# Mutational analysis of a minibinder against a COX assembly mitochondrial protein

The target is the COX assembly mitochondrial protein from Trebouxiophyceae.

Target sequence: MKLPEQHVSRKVEEALLYRLKQKALEECKERAQAYADCCSGRVFSAVWSCREEFKDLNVCLSQHTTPQVLNELKRRWMEAGQPETPKWDALLKNL

Starting binder: LNHLKRRTKKILRILQKIIRILIKIIAKKTGDPEEPMFLKKLDHIFNMGRLEVDSAKSKEEVETAVFLMFQDLQKLLNKFLFNDN

Structure prediction before any mutation:
Amino acid sequence: MKLPEQHVSRKVEEALLYRLKQKALEECKERAQAYADCCSGRVFSAVWSCREEFKDLNVCLSQHTTPQVLNELKRRWMEAGQPETPKWDALLKNL
Amino acid sequence: LNHLKRRTKKILRILQKIIRILIKIIAKKTGDPEEPMFLKKLDHIFNMGRLEVDSAKSKEEVETAVFLMFQDLQKLLNKFLFNDN
């Protein structure tokens, strides 16, 4: 059975997604480091020269920021009473 | 920390202006009809980046905000320049 999508404002959704990306970055830190290393010392050429490292990082981040995971984070935020200052460690646990 | 945040946001605003100009020049030469959409997305990326810098509680969080903003920026530029995702 498909759960209804959680309705939150665009501003809230972007804030939740940002926190999810922060968590995903920790899971993808090796690829993030490889991308950062490739970009080091480059200016405009990084856009072209580091595309492979960027693609690898983007794939990893996408695996941890799926719509299903975001919807679950929205659900947890709603159950917590829509706090303005969430306990992020608790909301993001085991995601 | 407040000094770092203020300096960082100033640098990001300068970078935004430079990239904005480059998008306009390239779109004019290539006749890209989606230029307004790219400029809107560019401005949103930088607006969100500065907001997350403001919300940061440590130097590490400032660095993360800038890094994630640059990752979003690279994605936009890949689509604009190379039609990639």
């Amino acid at each position: 059975m498909k759960l209804p999508e959680q309705h939150v404002s665009r501003k809230v959704e972007e804030a939740l997604l940002y926190r999810l990306k922060q968590k995903a970055l920790e899971e993808c830190k090796e690829r993030a480091q490889a991308y950062a290393d490739c970009c080091s010392g480059r200016v405009f050429s990084a856009v072209w020269s580091c595309r492979e490292e960027f693609k690898d990082l983007n794939v990893c981040l996408s695996q941890h920021t799926t719509p299903q995971v975001l919807n679950e984070l929205k659900r947890r935020w709603m159950e917590a009473g829509q706090p303005e200052t969430p306990k992020w460690d608790a909301l993001l646990k085991n995601l | 920390l407040n000094h770092l945040k203020r300096r960082t946001k100033k640098i990001l605003r300068i970078l935004q202006k430079i990239i904005r100009i480059l998008i306009k020049i390239i779109a004019k030469k290539t006749g890209d009809p989606e230029e307004p959409m790219f400029l809107k997305k560019l401005d949103h990326i930088f607006n969100m980046g500065r907001l997350e810098v403001d919300s940061a509680k440590s130097k590490e969080e400032v660095e993360t905000a800038v890094f994630l903003m640059f990752q979003d920026l690279q994605k936009l530029l890949n689509k604009f320049l190379f039609n990639d995702n």

Every structure and binding effect described here is predicted by computation rather than measured.

(1) Evaluating A65E+Q74I+K75V suggests much poorer predicted binding. In the starting binder, Q74 on helix 3 hydrogen-bonds to target Y35 and the V47 backbone, K75 rests on target F54, and A65 grazes target Y18. Isoleucine cannot form those hydrogen bonds, which may contribute, but the mutant has no reliable placement from which to judge.

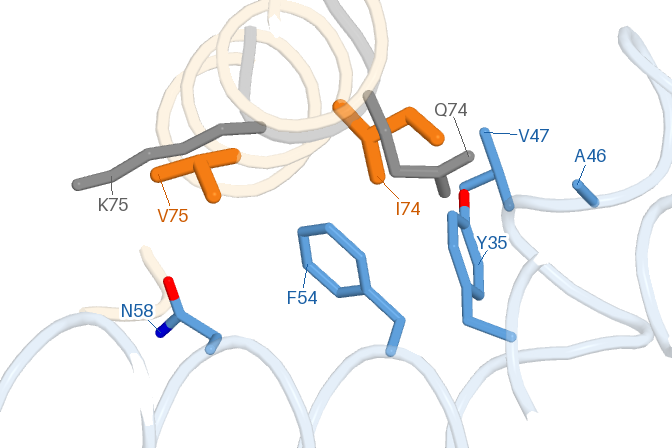
Binder mutations Q74I+K75V near target Y35, V47 and F54, with old side chains in gray, new ones in orange and target residues in blue. The close-ups each come from a single predicted structure, whose polar contacts are dashed; the description keeps to bonds found in a majority of the models.

(2) If T64Y+A65I+F82Y is introduced, binding is expected to weaken sharply. Binder T64 and A65 lie at the edge of target Y18, while binder F82 sits against target V47, W48 and R51. Added bulk or the extra hydroxyl at position 82 could disturb the fit, although the modelled complex is too uncertain to tell.

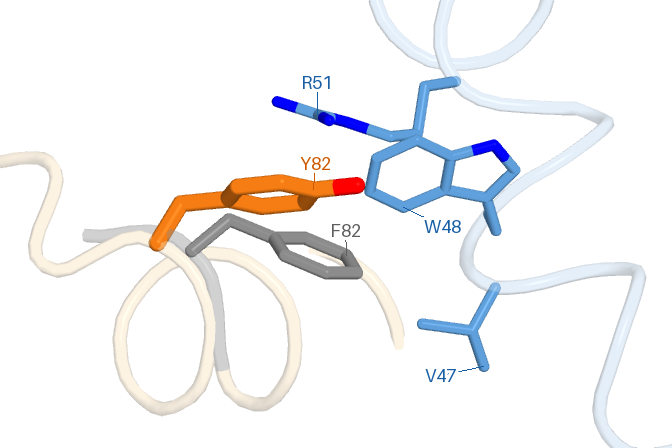
Binder F82Y, overlaid on the earlier design's pose, with target V47, W48 and R51.

(3) Carrying F67L+L68H, the binder is predicted to be severely impaired, and the starting sequence remains the best design so far. Binder F67 covers target L25, A32, Y35 and L57, and binder L68 meets target Y18, K21, Q22 and L25. The new contacts cannot be assigned with confidence, but polar histidine plausibly suits this surface less well than leucine.

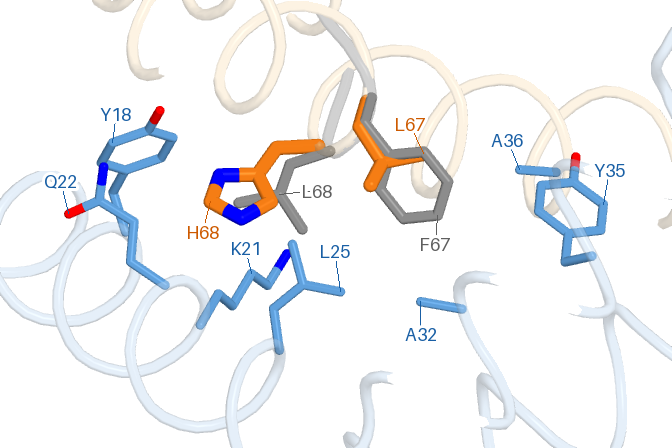
Binder F67L+L68H, overlaid on the earlier design's pose, with target Y18, K21, L25 and Y35.

(4) Following E52H, computed affinity increases, and the mutation is carried forward. This helix 2 position lies against target Y18 both before and after, so the contacts alone do not explain the gain. A largely neutral ring may be a better neighbour for tyrosine than a carboxylate.

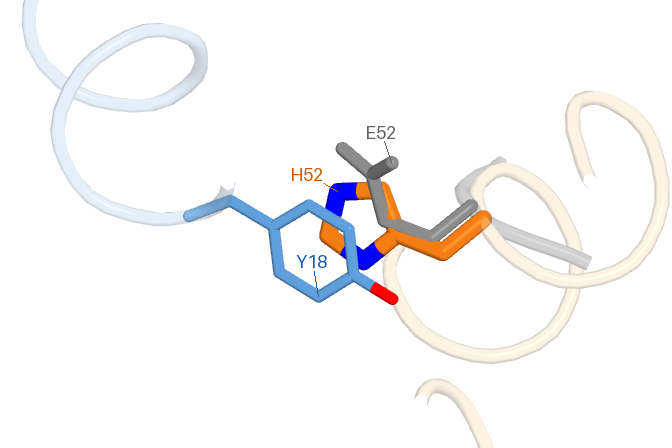
Binder E52H beside target Y18.

(5) N78V+L81V seems, in the model, to hurt binding. Binder N78 lightly contacts target V47 and F54, and binder L81 also brushes V47. Of these contacts, only that between position 78 and V47 survives, and binder F82 parts from target R51. The short, branched valines may reach the target less well or support the end of helix 3 poorly.

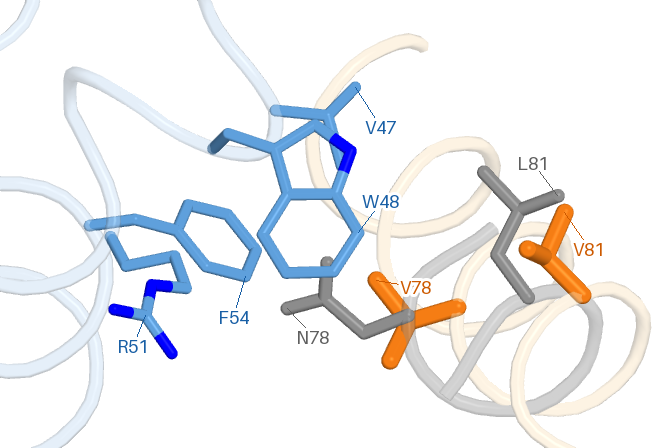
Binder N78V+L81V with target V47, W48, R51 and F54.

(6) I19T+Q71V is a large predicted gain for binding, and both mutations are kept. Binder V71 gives up glutamine's hydrogen bond to target N58 and its contact with target L61, but stays against target F54. On helix 1, T19 now grazes target F44, and binder I18 settles against the same ring. A nonpolar residue at 71 and the recruitment of helix 1 could both help, but their effects are not separated.

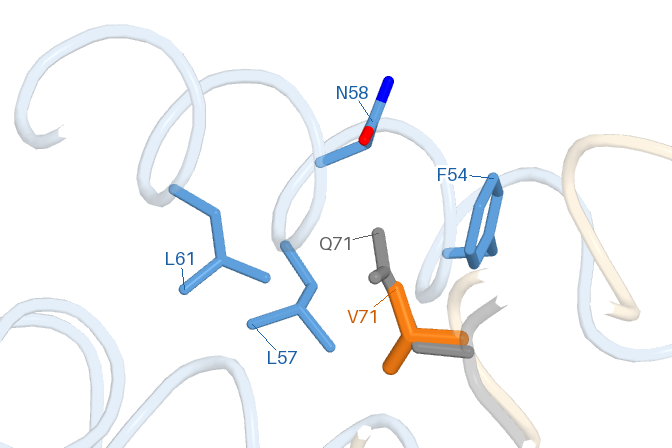
Binder Q71V among target F54, L57, N58 and L61.

(7) Modelling F67E+Q74M suggests poorer binding than in the best design so far. Binder E67 retains only target L25 from phenylalanine's hydrophobic patch, where a charge is probably unwelcome. Binder M74 touches target V47 and F54 but lacks glutamine's hydrogen bonds. Despite some new packing elsewhere, binder H44 loses its hydrogen bond to target E14, and binder D72 its salt bridge to target K21.

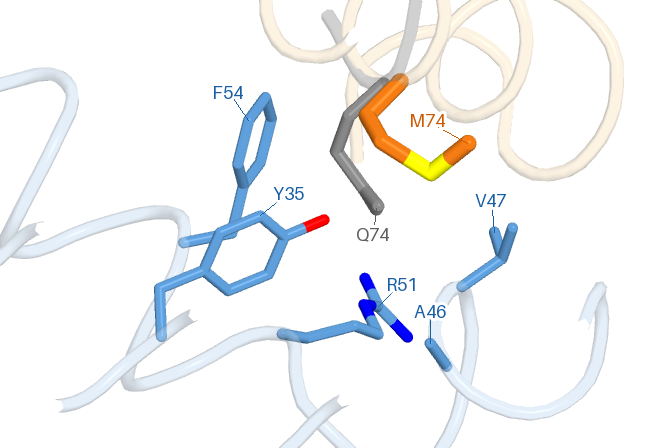
Binder Q74M with target Y35, V47 and F54.

(8) If T19V+Q74F+K75M is introduced, binding is predicted to weaken. Binder F74 spreads over target Y35, A46, V47 and F54, binder M75 keeps lysine's contact with F54, and binder V19 slips away from target F44. The broader packing may fail to repay the loss of glutamine's hydrogen bonds, although Q74F is not tested alone.

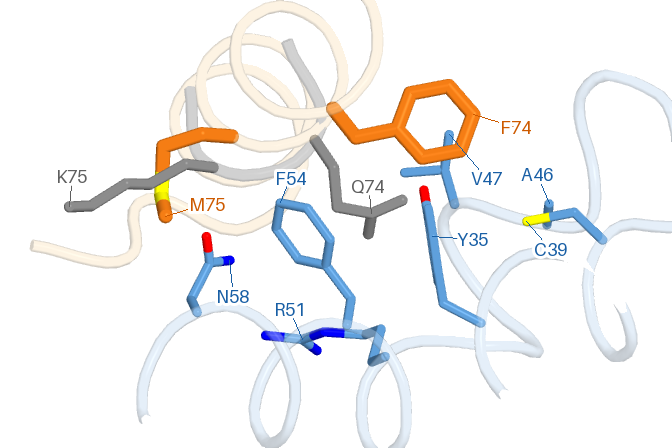
Binder Q74F+K75M near target Y35, A46, V47 and F54.

(9) Carrying L15F+F67L+D84S, the binder is essentially unchanged in computed binding, and the mutant is set aside. Binder position 15 still meets target F44, and binder L67 holds target L25, A32 and Y35 while releasing L57. Binder S84 forfeits the salt bridge to target R51, and binder T64 closes in on target L25. Unless these effects cancel, neither the ring at 67 nor the loop's salt bridge appears essential.

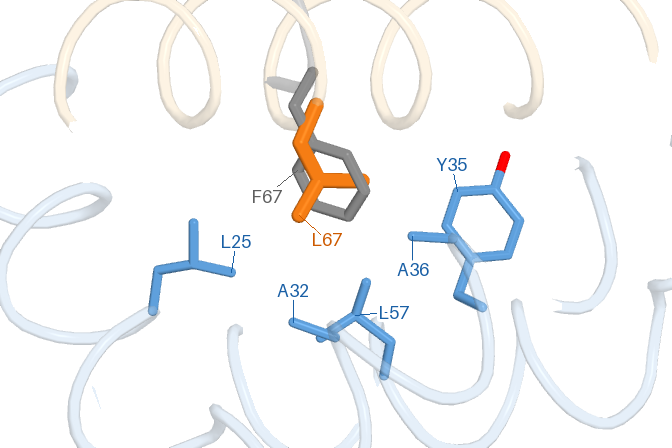
Binder F67L with target L25, A32, Y35, A36 and L57.

(10) Following F67L+F70I+V71F, predicted affinity rises, making this the best design so far. Where valine reaches only target F54, binder F71 engages target Y35, F54, L57, N58 and L61. Binder I70 presses on target Y35, which F70 only skims, and binder L67 lies on target L25, Y35 and A36. Binder Q74 loses its bond to the target V47 backbone but keeps the one to Y35. The smaller neighbours may make room for the new ring, though the gain belongs to the three mutations together.

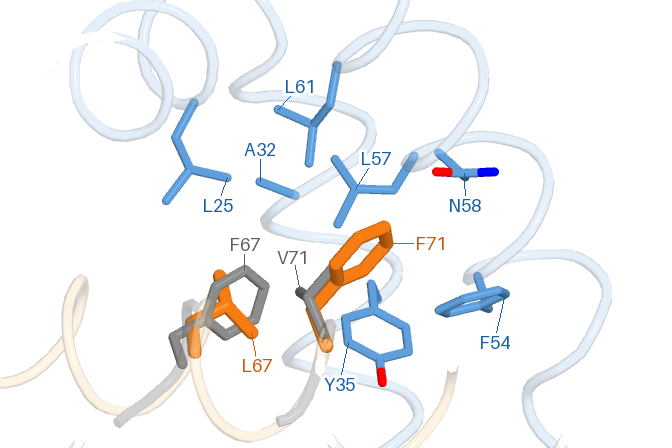
Binder F67L+V71F among target L25, Y35, F54, L57, N58 and L61.

(11) H52Y appears neutral for modelled binding and is not adopted. Tyrosine lies against target Y18 as histidine does, and binder M48 makes closer contact with target E14. Either ring seems adequate at position 52.

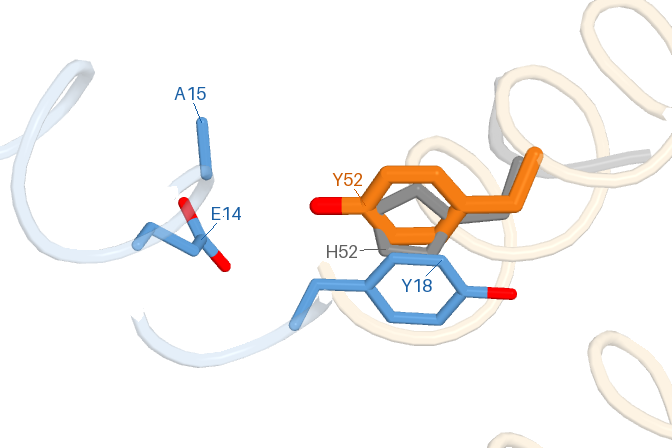
Binder H52Y near target E14, A15 and Y18.

(12) L77W+L81M+D84M is a predicted loss for binding. Binder L77 spans target F44 and V47, whereas tryptophan keeps only V47. The methionines abandon the packing of binder L81 on target W48 and the salt bridge from binder D84 to target R51. Binder F82 also leaves target V47, W48 and R51. Since mutant 9 tolerates losing the salt bridge, the lost packing is the likelier cause.

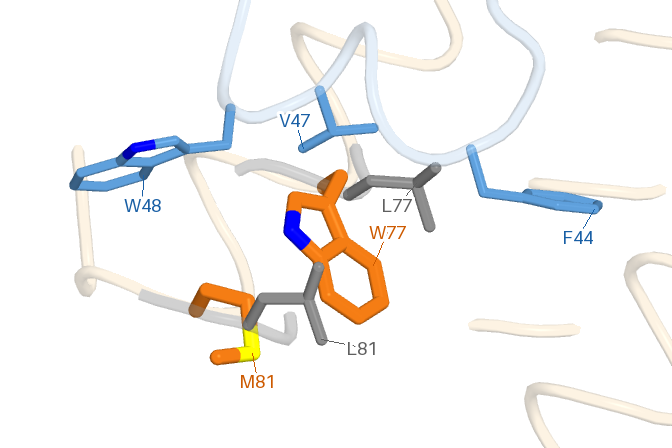
Binder L77W+L81M with target F44, V47 and W48.

(13) Evaluating M48R suggests unchanged predicted binding, so methionine stays. Binder M48 only skims target E14, while arginine lies along it, forms a salt bridge and hydrogen-bonds to its backbone. These additions bring no clear benefit, perhaps because desolvating and ordering the charged side chain offsets them.

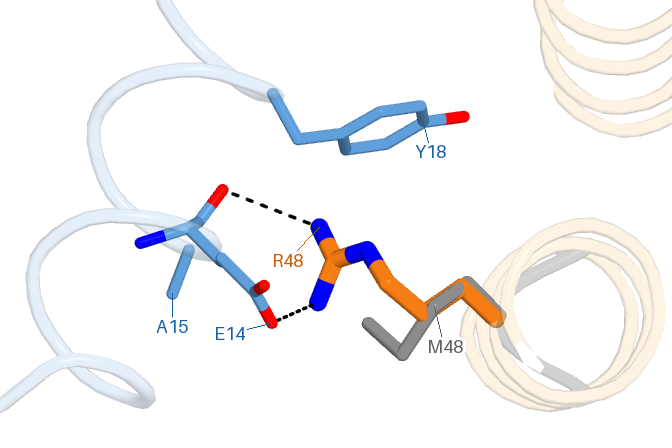
Binder M48R near target E14, A15 and Y18.

(14) If I70V is introduced, binding is expected to stay about the same, and isoleucine is retained. Both branched side chains rest on target Y35, so the extra carbon of isoleucine seems to matter little.

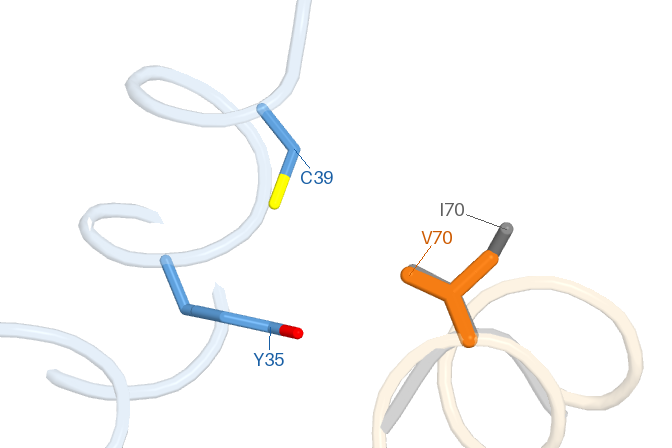
Binder I70V beside target Y35 and C39.

(15) Carrying T19Y, the binder is predicted to roughly match the best design so far, which stays in place. Threonine contacts target F44, and tyrosine adds packing and a backbone hydrogen bond with target V43. Binder Q74 regains its bond to the target V47 backbone, but binder L15 leaves target F44, possibly making this an even trade.

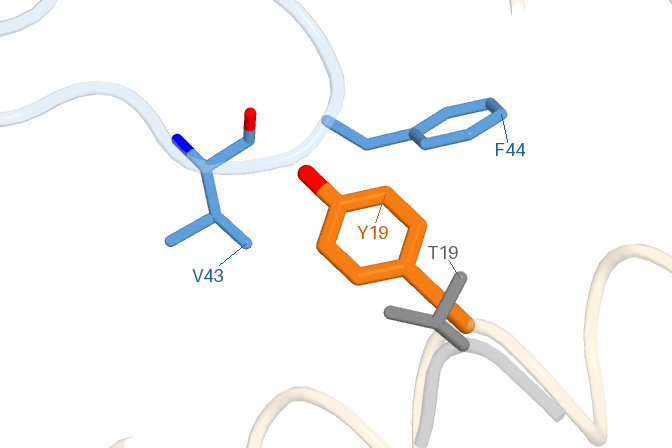
Binder T19Y with target V43 and F44.

(16) Following L68Q, computed affinity decreases. Glutamine preserves leucine's contacts with target Y18 and K21 but not with target L25, which also separates from binder T64. This single mutation points to a need for nonpolar cover over L25, consistent with the histidine in mutant 3.

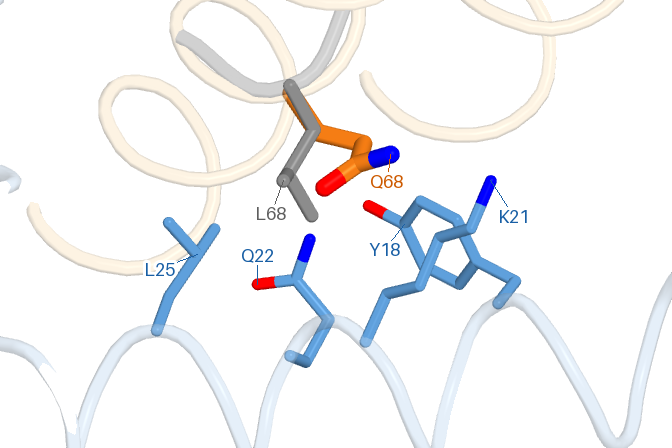
Binder L68Q among target Y18, K21, Q22 and L25.

(17) L22S+Q74E is a large predicted loss for binding. Binder E74 keeps target F54 and bonds to the target V47 backbone, but loses both the hydrogen bond and the packing with target Y35. Binder S22 still touches target F44, yet binder L15 and I18 withdraw from that ring, and the salt bridge from binder D84 to target R51 breaks. A charge in a largely nonpolar site and a loosened helix 1 may both contribute, outweighing new packing elsewhere.

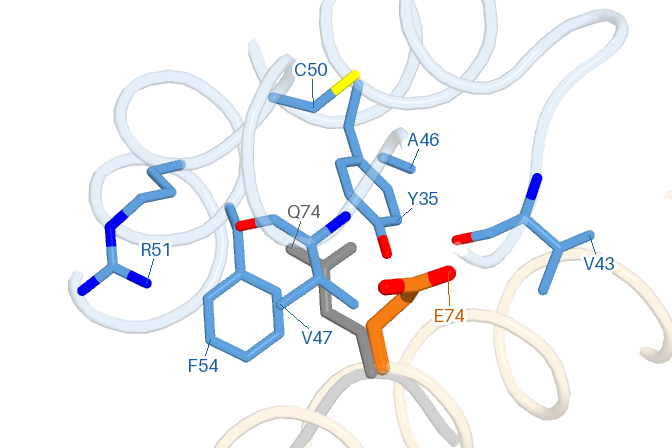
Binder Q74E near target Y35, V47, R51 and F54.

The best design overall is mutant 10, which carries I19T+E52H+F67L+F70I+Q71F relative to the starting binder and is predicted to bind far better.

Final binder: LNHLKRRTKKILRILQKITRILIKIIAKKTGDPEEPMFLKKLDHIFNMGRLHVDSAKSKEEVETAVLLMIFDLQKLLNKFLFNDN

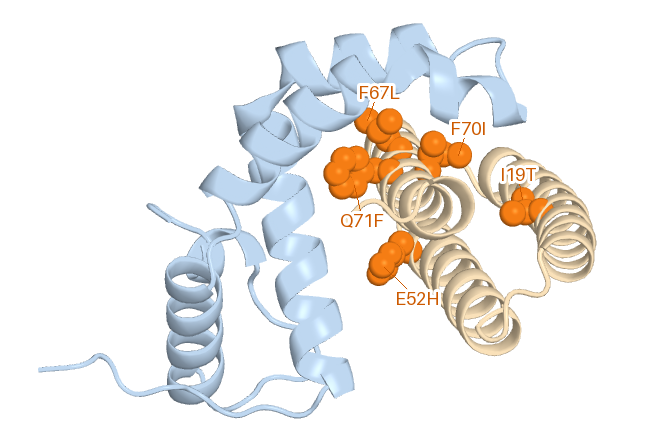
The whole final complex, with the target in pale blue, the binder in pale orange and side chains that differ from the start as orange spheres.

The predictions favor a mostly hydrophobic face on binder helix 3. At its centre, an aromatic F71 sits among target Y35, F54, L57 and L61, flanked by binder L67 and isoleucine or valine at 70, while binder L68 covers target L25. Binder Q74 is the notable polar exception, hydrogen-bonding to target Y35. Every mutant replacing it has poorer predicted binding, although none replaces it alone.

Around this core, the predictions favor keeping binder L77, L81 and F82 on the target patch formed by F44, V47 and W48. They also favor helix 1 residues 15, 18, 19 and 22 gathered around target F44, and histidine or tyrosine at binder position 52 against target Y18. They argue against a polar residue at binder position 68 and, on the evidence of combined mutations, against negative charge at 67 or 74 and replacement of the leucines at 77 and 81. Extra hydrogen bonds or salt bridges at the rim, as at binder positions 19 and 48, bring no predicted advantage.